# Nanobody variants against a MarR family regulator

The target is a DNA-binding MarR family transcriptional regulator from the Terrabacteria group.

Target sequence: MAHPRWLDEEQQRTWRAYLAATRLVFERVERQMQSDSGMPQAYYEILVRLSEAPEHTLRMSLLATSSLSSRSRVSHAVARMEESGWIRRRSCPTDRRGQLAELTDEGMRVLREAAPGHATTVQEVLFDGLSPGQQAALLDVGEALVAHLSTGRTWPADDDSGSCPDDDAPGAEGCPDDSATG

Starting nanobody (numbered sequentially, not by an antibody scheme): EVKLVESGGGLVQPGGSLRLSCAASGGLVIYYDMGWYRQTPGKQRDLVADIYRAGALKYGDSVKGRFTISRDNTKNTVYLQMNSLKPEDTAVYYCARRSGGWGLGFRPGKTYWGQGTQVTVSS

Computed backbone of the complex, before any changes:
Amino acid sequence: MAHPRWLDEEQQRTWRAYLAATRLVFERVERQMQSDSGMPQAYYEILVRLSEAPEHTLRMSLLATSSLSSRSRVSHAVARMEESGWIRRRSCPTDRRGQLAELTDEGMRVLREAAPGHATTVQEVLFDGLSPGQQAALLDVGEALVAHLSTGRTWPADDDSGSCPDDDAPGAEGCPDDSATG
Amino acid sequence: EVKLVESGGGLVQPGGSLRLSCAASGGLVIYYDMGWYRQTPGKQRDLVADIYRAGALKYGDSVKGRFTISRDNTKNTVYLQMNSLKPEDTAVYYCARRSGGWGLGFRPGKTYWGQGTQVTVSS
Repeated sequence: MAHPRWLDEEQQRTWRAYLAATRLVFERVERQMQSDSGMPQAYYEILVRLSEAPEHTLRMSLLATSSLSSRSRVSHAVARMEESGWIRRRSCPTDRRGQLAELTDEGMRVLREAAPGHATTVQEVLFDGLSPGQQAALLDVGEALVAHLSTGRTWPADDDSGSCPDDDAPGAEGCPDDSATG
Repeated sequence: EVKLVESGGGLVQPGGSLRLSCAASGGLVIYYDMGWYRQTPGKQRDLVADIYRAGALKYGDSVKGRFTISRDNTKNTVYLQMNSLKPEDTAVYYCARRSGGWGLGFRPGKTYWGQGTQVTVSS
């Protein structure tokens, strides 16, 4: 950076409000998930990600990448969730170093039971405090930032060709460790 | 409002290539499971390719290795690159947006479809 572009007074006020608002919202959402469902918000988010995947299964590397988290954090969480019977891990059929995480029926049941309280909390801590015009502005700002920060991300990228391809055929090559199984 | 606009269809000889585009509005494509389906008269719509919001891909068996789905988040557009086209690929191709499973504490939502674009592969 050749010259720092310091925030002006209004930008500083905006940045401080954004930081405080997001921290307060996420703290309340985390507290509710712990208190009412007995799990960290991070586990809930993993359940959600898996429920939205084909056959409720993702490669561990993709689960980490899509949640912007480290492989070690995701692996630790998945191990705990596997102990609870919510997730089942298994080796990728064509790459023993690759692991798949699969949402179990019990994990899906836990997700379904937790979801109403989560949704209610989001309504209470975010939407109930905003006018319709503020909600529309929040949507507009959120989408602008997502687009801005997602620039140059065309998926799939050549550096990660996706999950193990065992969606329709057992024993397909799999995990995209780039081996020439084709 | 949700709007999906397909383009890029047409007439092509066997062995040729086409690229379909689906320009989306009413939400960013990264929020949803996006896909391409195709339909011949009198039949159900068949899966051609899905790109799930987490990045996982799924292809119909008859198109694996020949077709590639992708998305461009800057343009909010989903593509289907179709190579090595065969007469049996002749169909109307539809872009689809699906809400997926129980994400964000809600039930799976409505599927939205584009108007369709005709692909004809003449022998």

All structures and binding effects here are computed estimates that await experimental confirmation.

## Variant 1

The mutation is leucine 28 to glutamine, in the binder's CDR1, where Leu28 rests against target Glu143 and Val146. Of the two designs, the better predicted binder is the starting one, which remains the current lead. The pose shifts, and Gln28 keeps only Glu143. A polar amide probably suits nonpolar Val146 poorly.

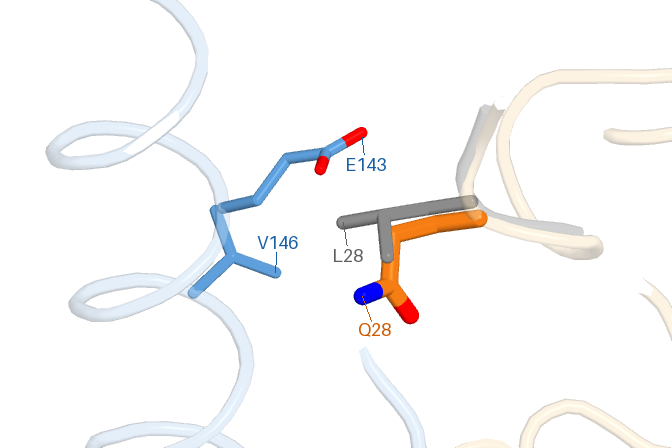
Leucine 28 (gray) to glutamine (orange), with target Glu143 and Val146 (blue). Each close-up shows one of several predicted models, with close polar atoms joined by dashes; a bond that most other predictions lack is treated as absent in the text.

## Variant 2

Isoleucine 30 to valine shortens a CDR1 residue that grazes target Val146 and Ser150. Predicted binding is about level with the current lead, which stays. In a shifted pose, Val30 meets target Pro156 and the framework gains contacts, without evident benefit.

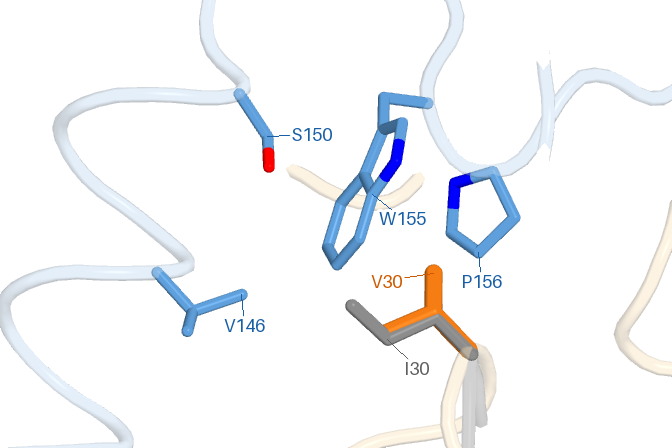
Isoleucine 30 to valine, with target Val146, Ser150 and Pro156.

## Variant 3

CDR3 takes tryptophan 102 to leucine and leucine 104 to alanine. Trp102 has no stable partner, while Leu104 brushes target Tyr44, Val48 and His118. The modelled complex is likely tighter, and this variant becomes the current lead.

Leu102 meets target Arg112, and Ala104 makes only light contact. The pose shifts, letting binder Arg71 form a salt bridge with target Asp158. Less bulk may help the loop settle, but neither mutation can be credited alone.

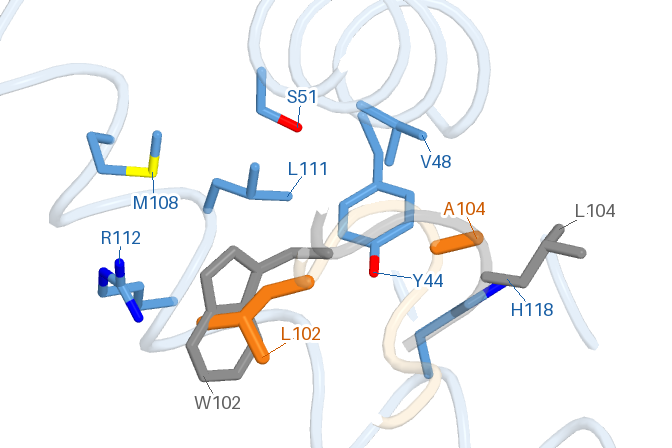
Tryptophan 102 to leucine and leucine 104 to alanine, with target Val48, Arg112 and His118.

## Variant 4

Leucine 102 to aspartate replaces the binder residue lying against target Arg112. The resulting binder is predicted to be about as tight as the current lead, which stays. After a pose shift, Asp102 only skims target Ser51, suggesting that the leucine's contact is dispensable.

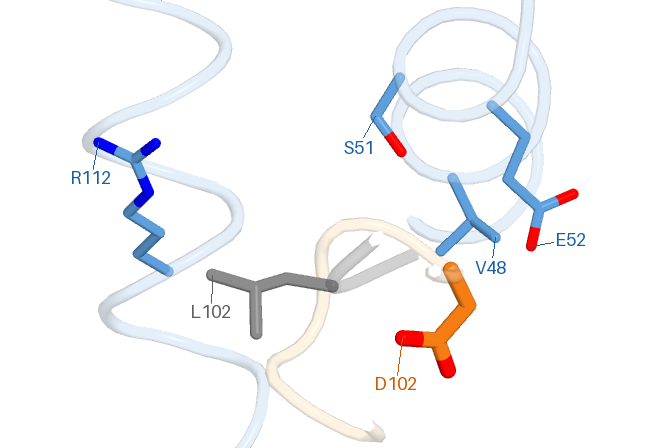
Leucine 102 to aspartate, with target Ser51 and Arg112.

## Variant 5

Alanine 54 to tryptophan enlarges a CDR2 residue touching target Leu58. Neither design is clearly the better predicted binder, so Ala54 stays. Trp54 lies against target Arg49 and hydrogen-bonds to target Glu52, perhaps offsetting the lost contact.

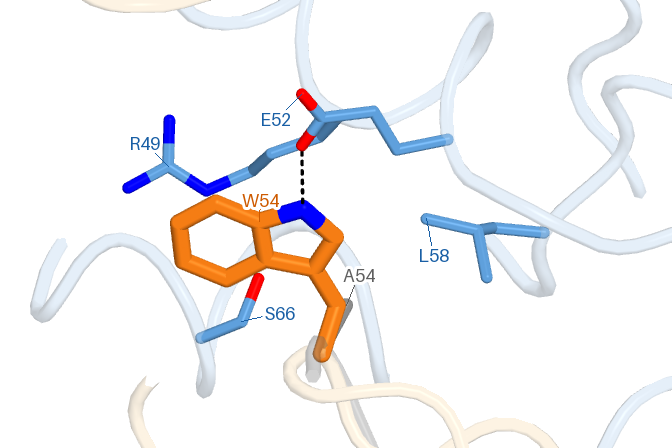
Alanine 54 to tryptophan, with target Arg49, Glu52 and Leu58.

## Variant 6

CDR2 takes isoleucine 51 to proline and glycine 55 to valine. Ile51 contacts target Asp158, and Gly55 shares a backbone hydrogen bond with target Asp159. The variant is expected to bind much like the current lead and is not kept. In a different pose, Pro51 meets target Trp155 and Val55 meets target Arg59 and Gly162, apparently an even trade.

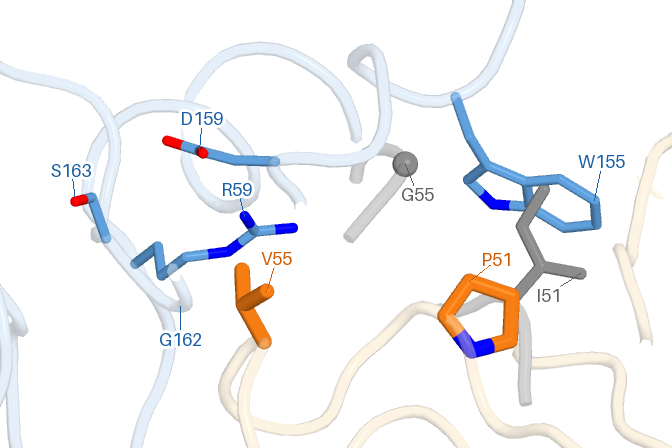
Isoleucine 51 to proline and glycine 55 to valine, with target Arg59, Trp155 and Gly162, the old binder overlaid on the new pose.

## Variant 7

CDR1 takes isoleucine 30 to methionine and tyrosine 31 to lysine. Ile30 sits against target Trp155 and Pro156, and Tyr31 against target Glu143. The complex is predicted to be far looser, so both are dropped. No reliable pose emerges, leaving the cause and each mutation's share unknown.

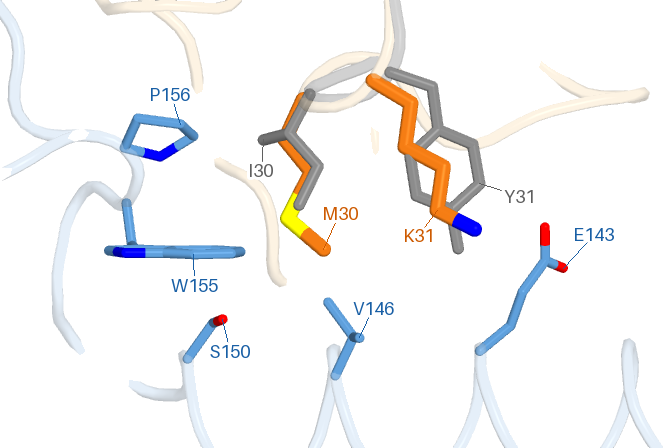
Isoleucine 30 to methionine and tyrosine 31 to lysine, overlaid on the earlier pose, with target Glu143, Trp155 and Pro156.

## Variant 8

Leucine 102 to glutamine puts a neutral, polar residue where the binder touches target Arg112. The result is about as tight a predicted binder as the current lead, so Leu102 stays. The pose shifts and Gln102 merely grazes target Glu52, again suggesting a tolerant position.

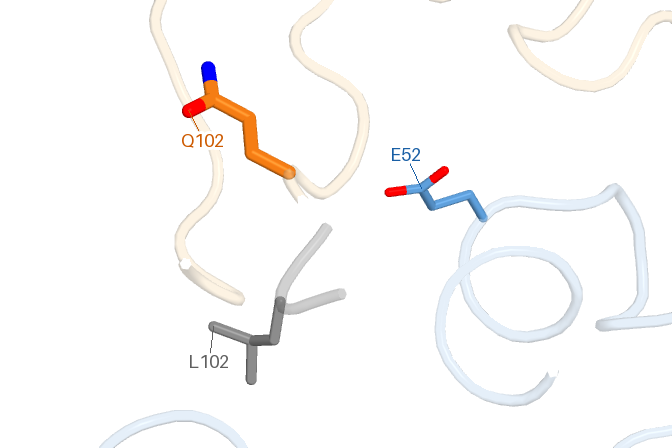
Leucine 102 to glutamine, with target Glu52, the old binder overlaid on the new pose.

## Variant 9

Tyrosine 52 to methionine replaces a CDR2 ring resting on target Pro54. Of the two, the current lead is by far the better predicted binder, and it stays. The variant cannot be placed reliably. Aromatic rings often stack well on proline, which flexible methionine may not reproduce.

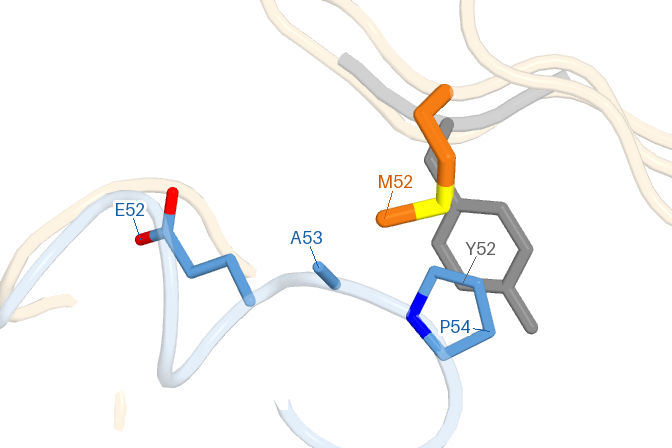
Tyrosine 52 to methionine, overlaid on the earlier pose, with target Ala53 and Pro54.

## Variant 10

Leucine 57 to asparagine changes a CDR2 residue touching target Asp160. The variant is predicted to bind more loosely and is dropped. Asn57 instead contacts target Asp159 and hydrogen-bonds to its backbone, which may not repay the cost of taking an amide out of water.

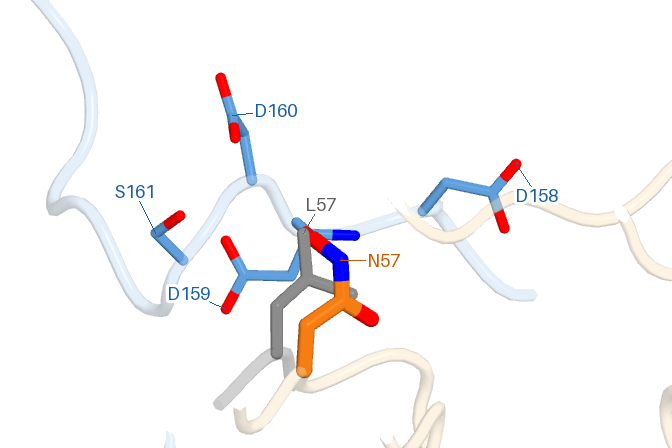
Leucine 57 to asparagine, with target Asp159 and Asp160.

## Variant 11

Tyrosine 31 to phenylalanine removes a hydroxyl from the CDR1 ring beside target Glu143. The modelled complex is likely tighter, making this the current lead. The pose shifts and Phe31 meets target Val146, plausibly a better partner for a nonpolar ring.

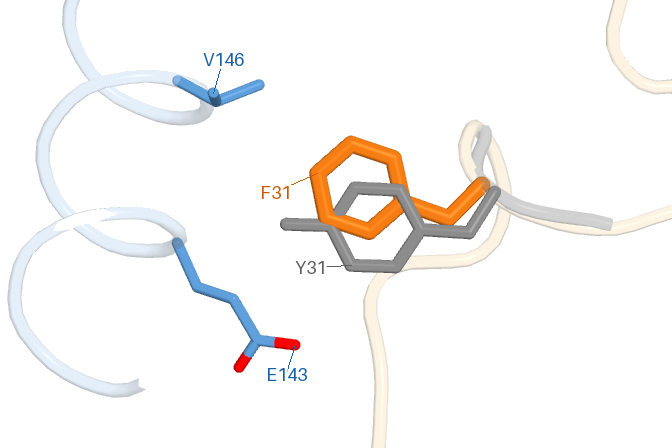
Tyrosine 31 to phenylalanine, with target Glu143 and Val146.

## Variant 12

Serine 99 to proline alters a CDR3 residue with no lasting target contact. The resulting binder is computed to be about as tight as the current lead, which stays. Pro99 also lacks a partner, which may explain the tolerance.

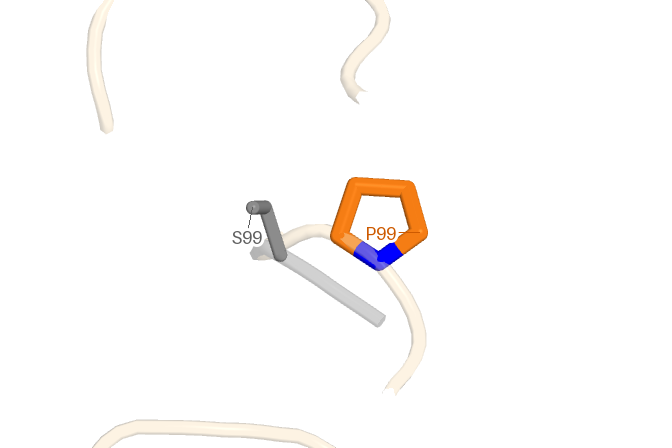
Serine 99 to proline, with no target residue near enough to draw.

## Variant 13

Aspartate 33 to glutamate in CDR1 accompanies serine 99 to aspartate in CDR3. Asp33 brushes target Glu52, while Ser99 has no stable partner. Of the two designs, the better predicted binder is the variant, now the current lead.

Neither new residue holds a target contact. In the shifted pose, however, binder Tyr52, Asn73 and Phe106 gain target Ala53, Ser150 and Ala115, respectively. The benefit seems indirect and cannot be assigned to either mutation.

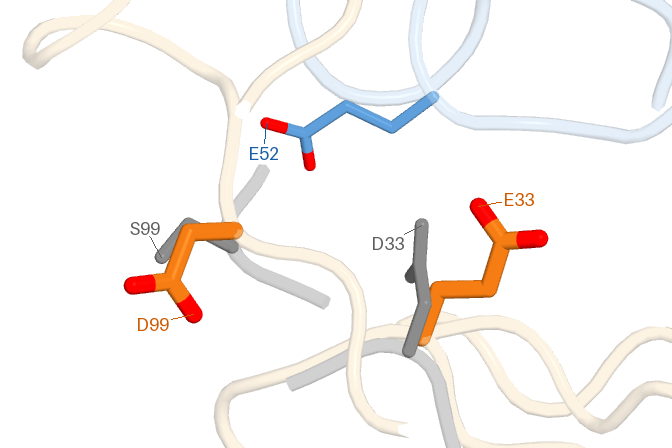
Aspartate 33 to glutamate and serine 99 to aspartate, with target Glu52.

## Variant 14

Glycine 27 to glutamate adds a side chain where CDR1 skims target Glu143. The variant is predicted to bind far more loosely and is dropped. Glu27 still only skims that residue, while binder Asn73 and Phe106 lose target Ser150 and Leu111, respectively. Charge repulsion or lost backbone freedom could be responsible.

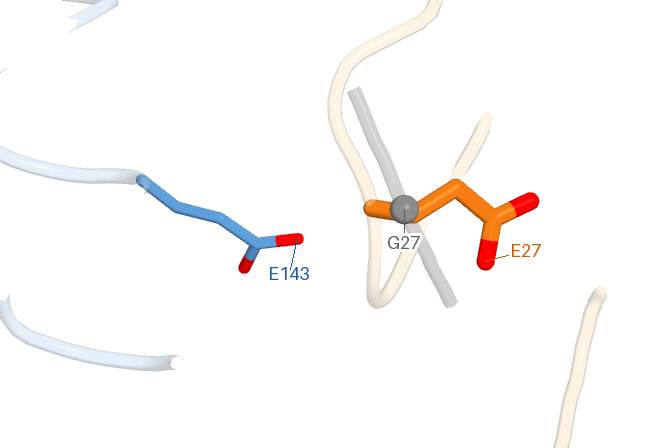
Glycine 27 to glutamate, with target Glu143.

## Variant 15

Leucine 28 to aspartate in CDR1 accompanies glycine 101 to proline in CDR3. Leu28 contacts target Glu143 and Val146, and Gly101 grazes target Glu52. The modelled complex is far looser, so neither is kept.

The pose shifts, Pro101 has no stable partner, and Asp28 sits near the like-charged target Glu143. Repulsion and lost nonpolar contact are plausible causes, though the proline may contribute.

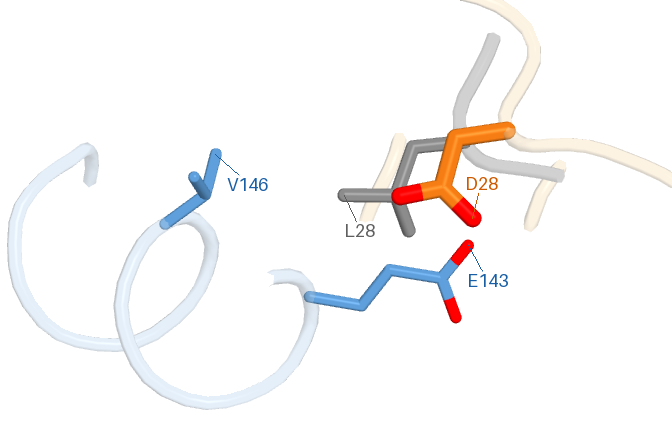
Leucine 28 to aspartate, with target Glu143 and Val146.

## Variant 16

CDR2 takes arginine 53 to lysine and alanine 54 to leucine. Arg53 forms a salt bridge with target Glu52, and Ala54 touches target Leu58. The result is a looser predicted binder than the current lead, which stays.

In a shifted pose, Lys53 keeps the bridge and Leu54 moves to target Arg49 and Ser66. Since position 54 tolerates tryptophan, bulk alone seems an unlikely cause, and the contacts offer no clear explanation.

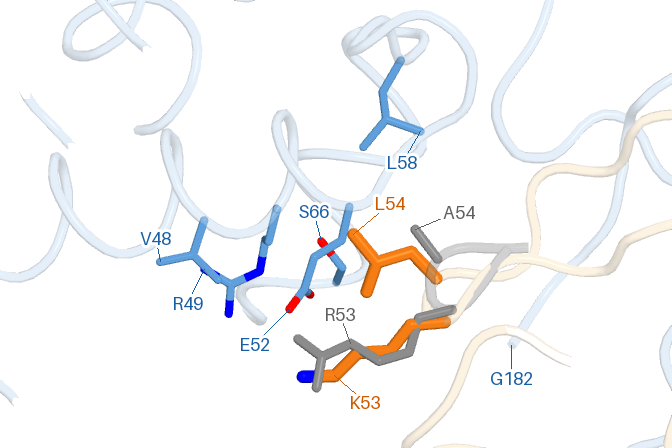
Arginine 53 to lysine and alanine 54 to leucine, with target Arg49, Glu52, Leu58 and Ser66.

## The final design

Variant 13 is the best overall, with a confidently modelled interface and far better predicted binding than the start. It carries tyrosine 31 to phenylalanine, aspartate 33 to glutamate, serine 99 to aspartate, tryptophan 102 to leucine and leucine 104 to alanine.

Final sequence: EVKLVESGGGLVQPGGSLRLSCAASGGLVIFYEMGWYRQTPGKQRDLVADIYRAGALKYGDSVKGRFTISRDNTKNTVYLQMNSLKPEDTAVYYCARRDGGLGAGFRPGKTYWGQGTQVTVSS

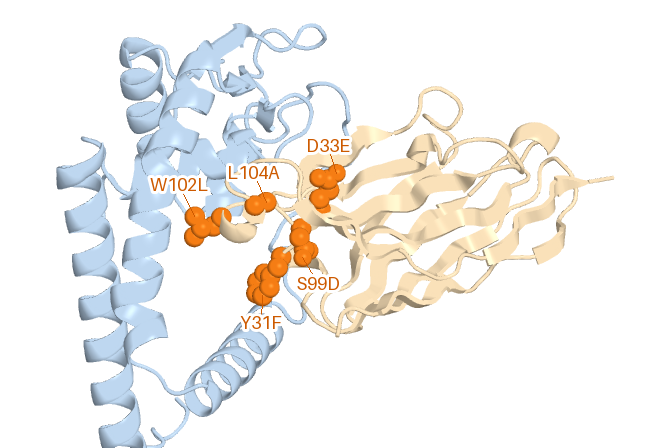
The final complex, with the target pale blue, the binder pale orange and the mutated side chains as orange spheres.

## What this target wants

In CDR1, the predictions favor nonpolar Leu28 and Phe31 against the target helix bearing Glu143 and Val146. In CDR2, they favor aromatic Tyr52 on target Ala53 and Pro54, positive Arg53 opposite target Glu52, and nonpolar Leu57 along target Asp159 and Asp160.

Other modelled contacts go untested by mutation. Framework Arg71 pairs with target Asp158, binder Asn73 hydrogen-bonds to the backbone of target Trp155, and CDR3 Phe106 covers target Val48, Leu111 and Ala115.

The predictions also favor two paired changes in the binder: smaller residues at 102 and 104, and Glu33 with Asp99. Position 102 accepts nonpolar, polar or acidic side chains.

They disfavor glutamate at binder position 27, polar replacements for Leu28 or Leu57, methionine at 52, and the pairs Met30 with Lys31 and Lys53 with Leu54.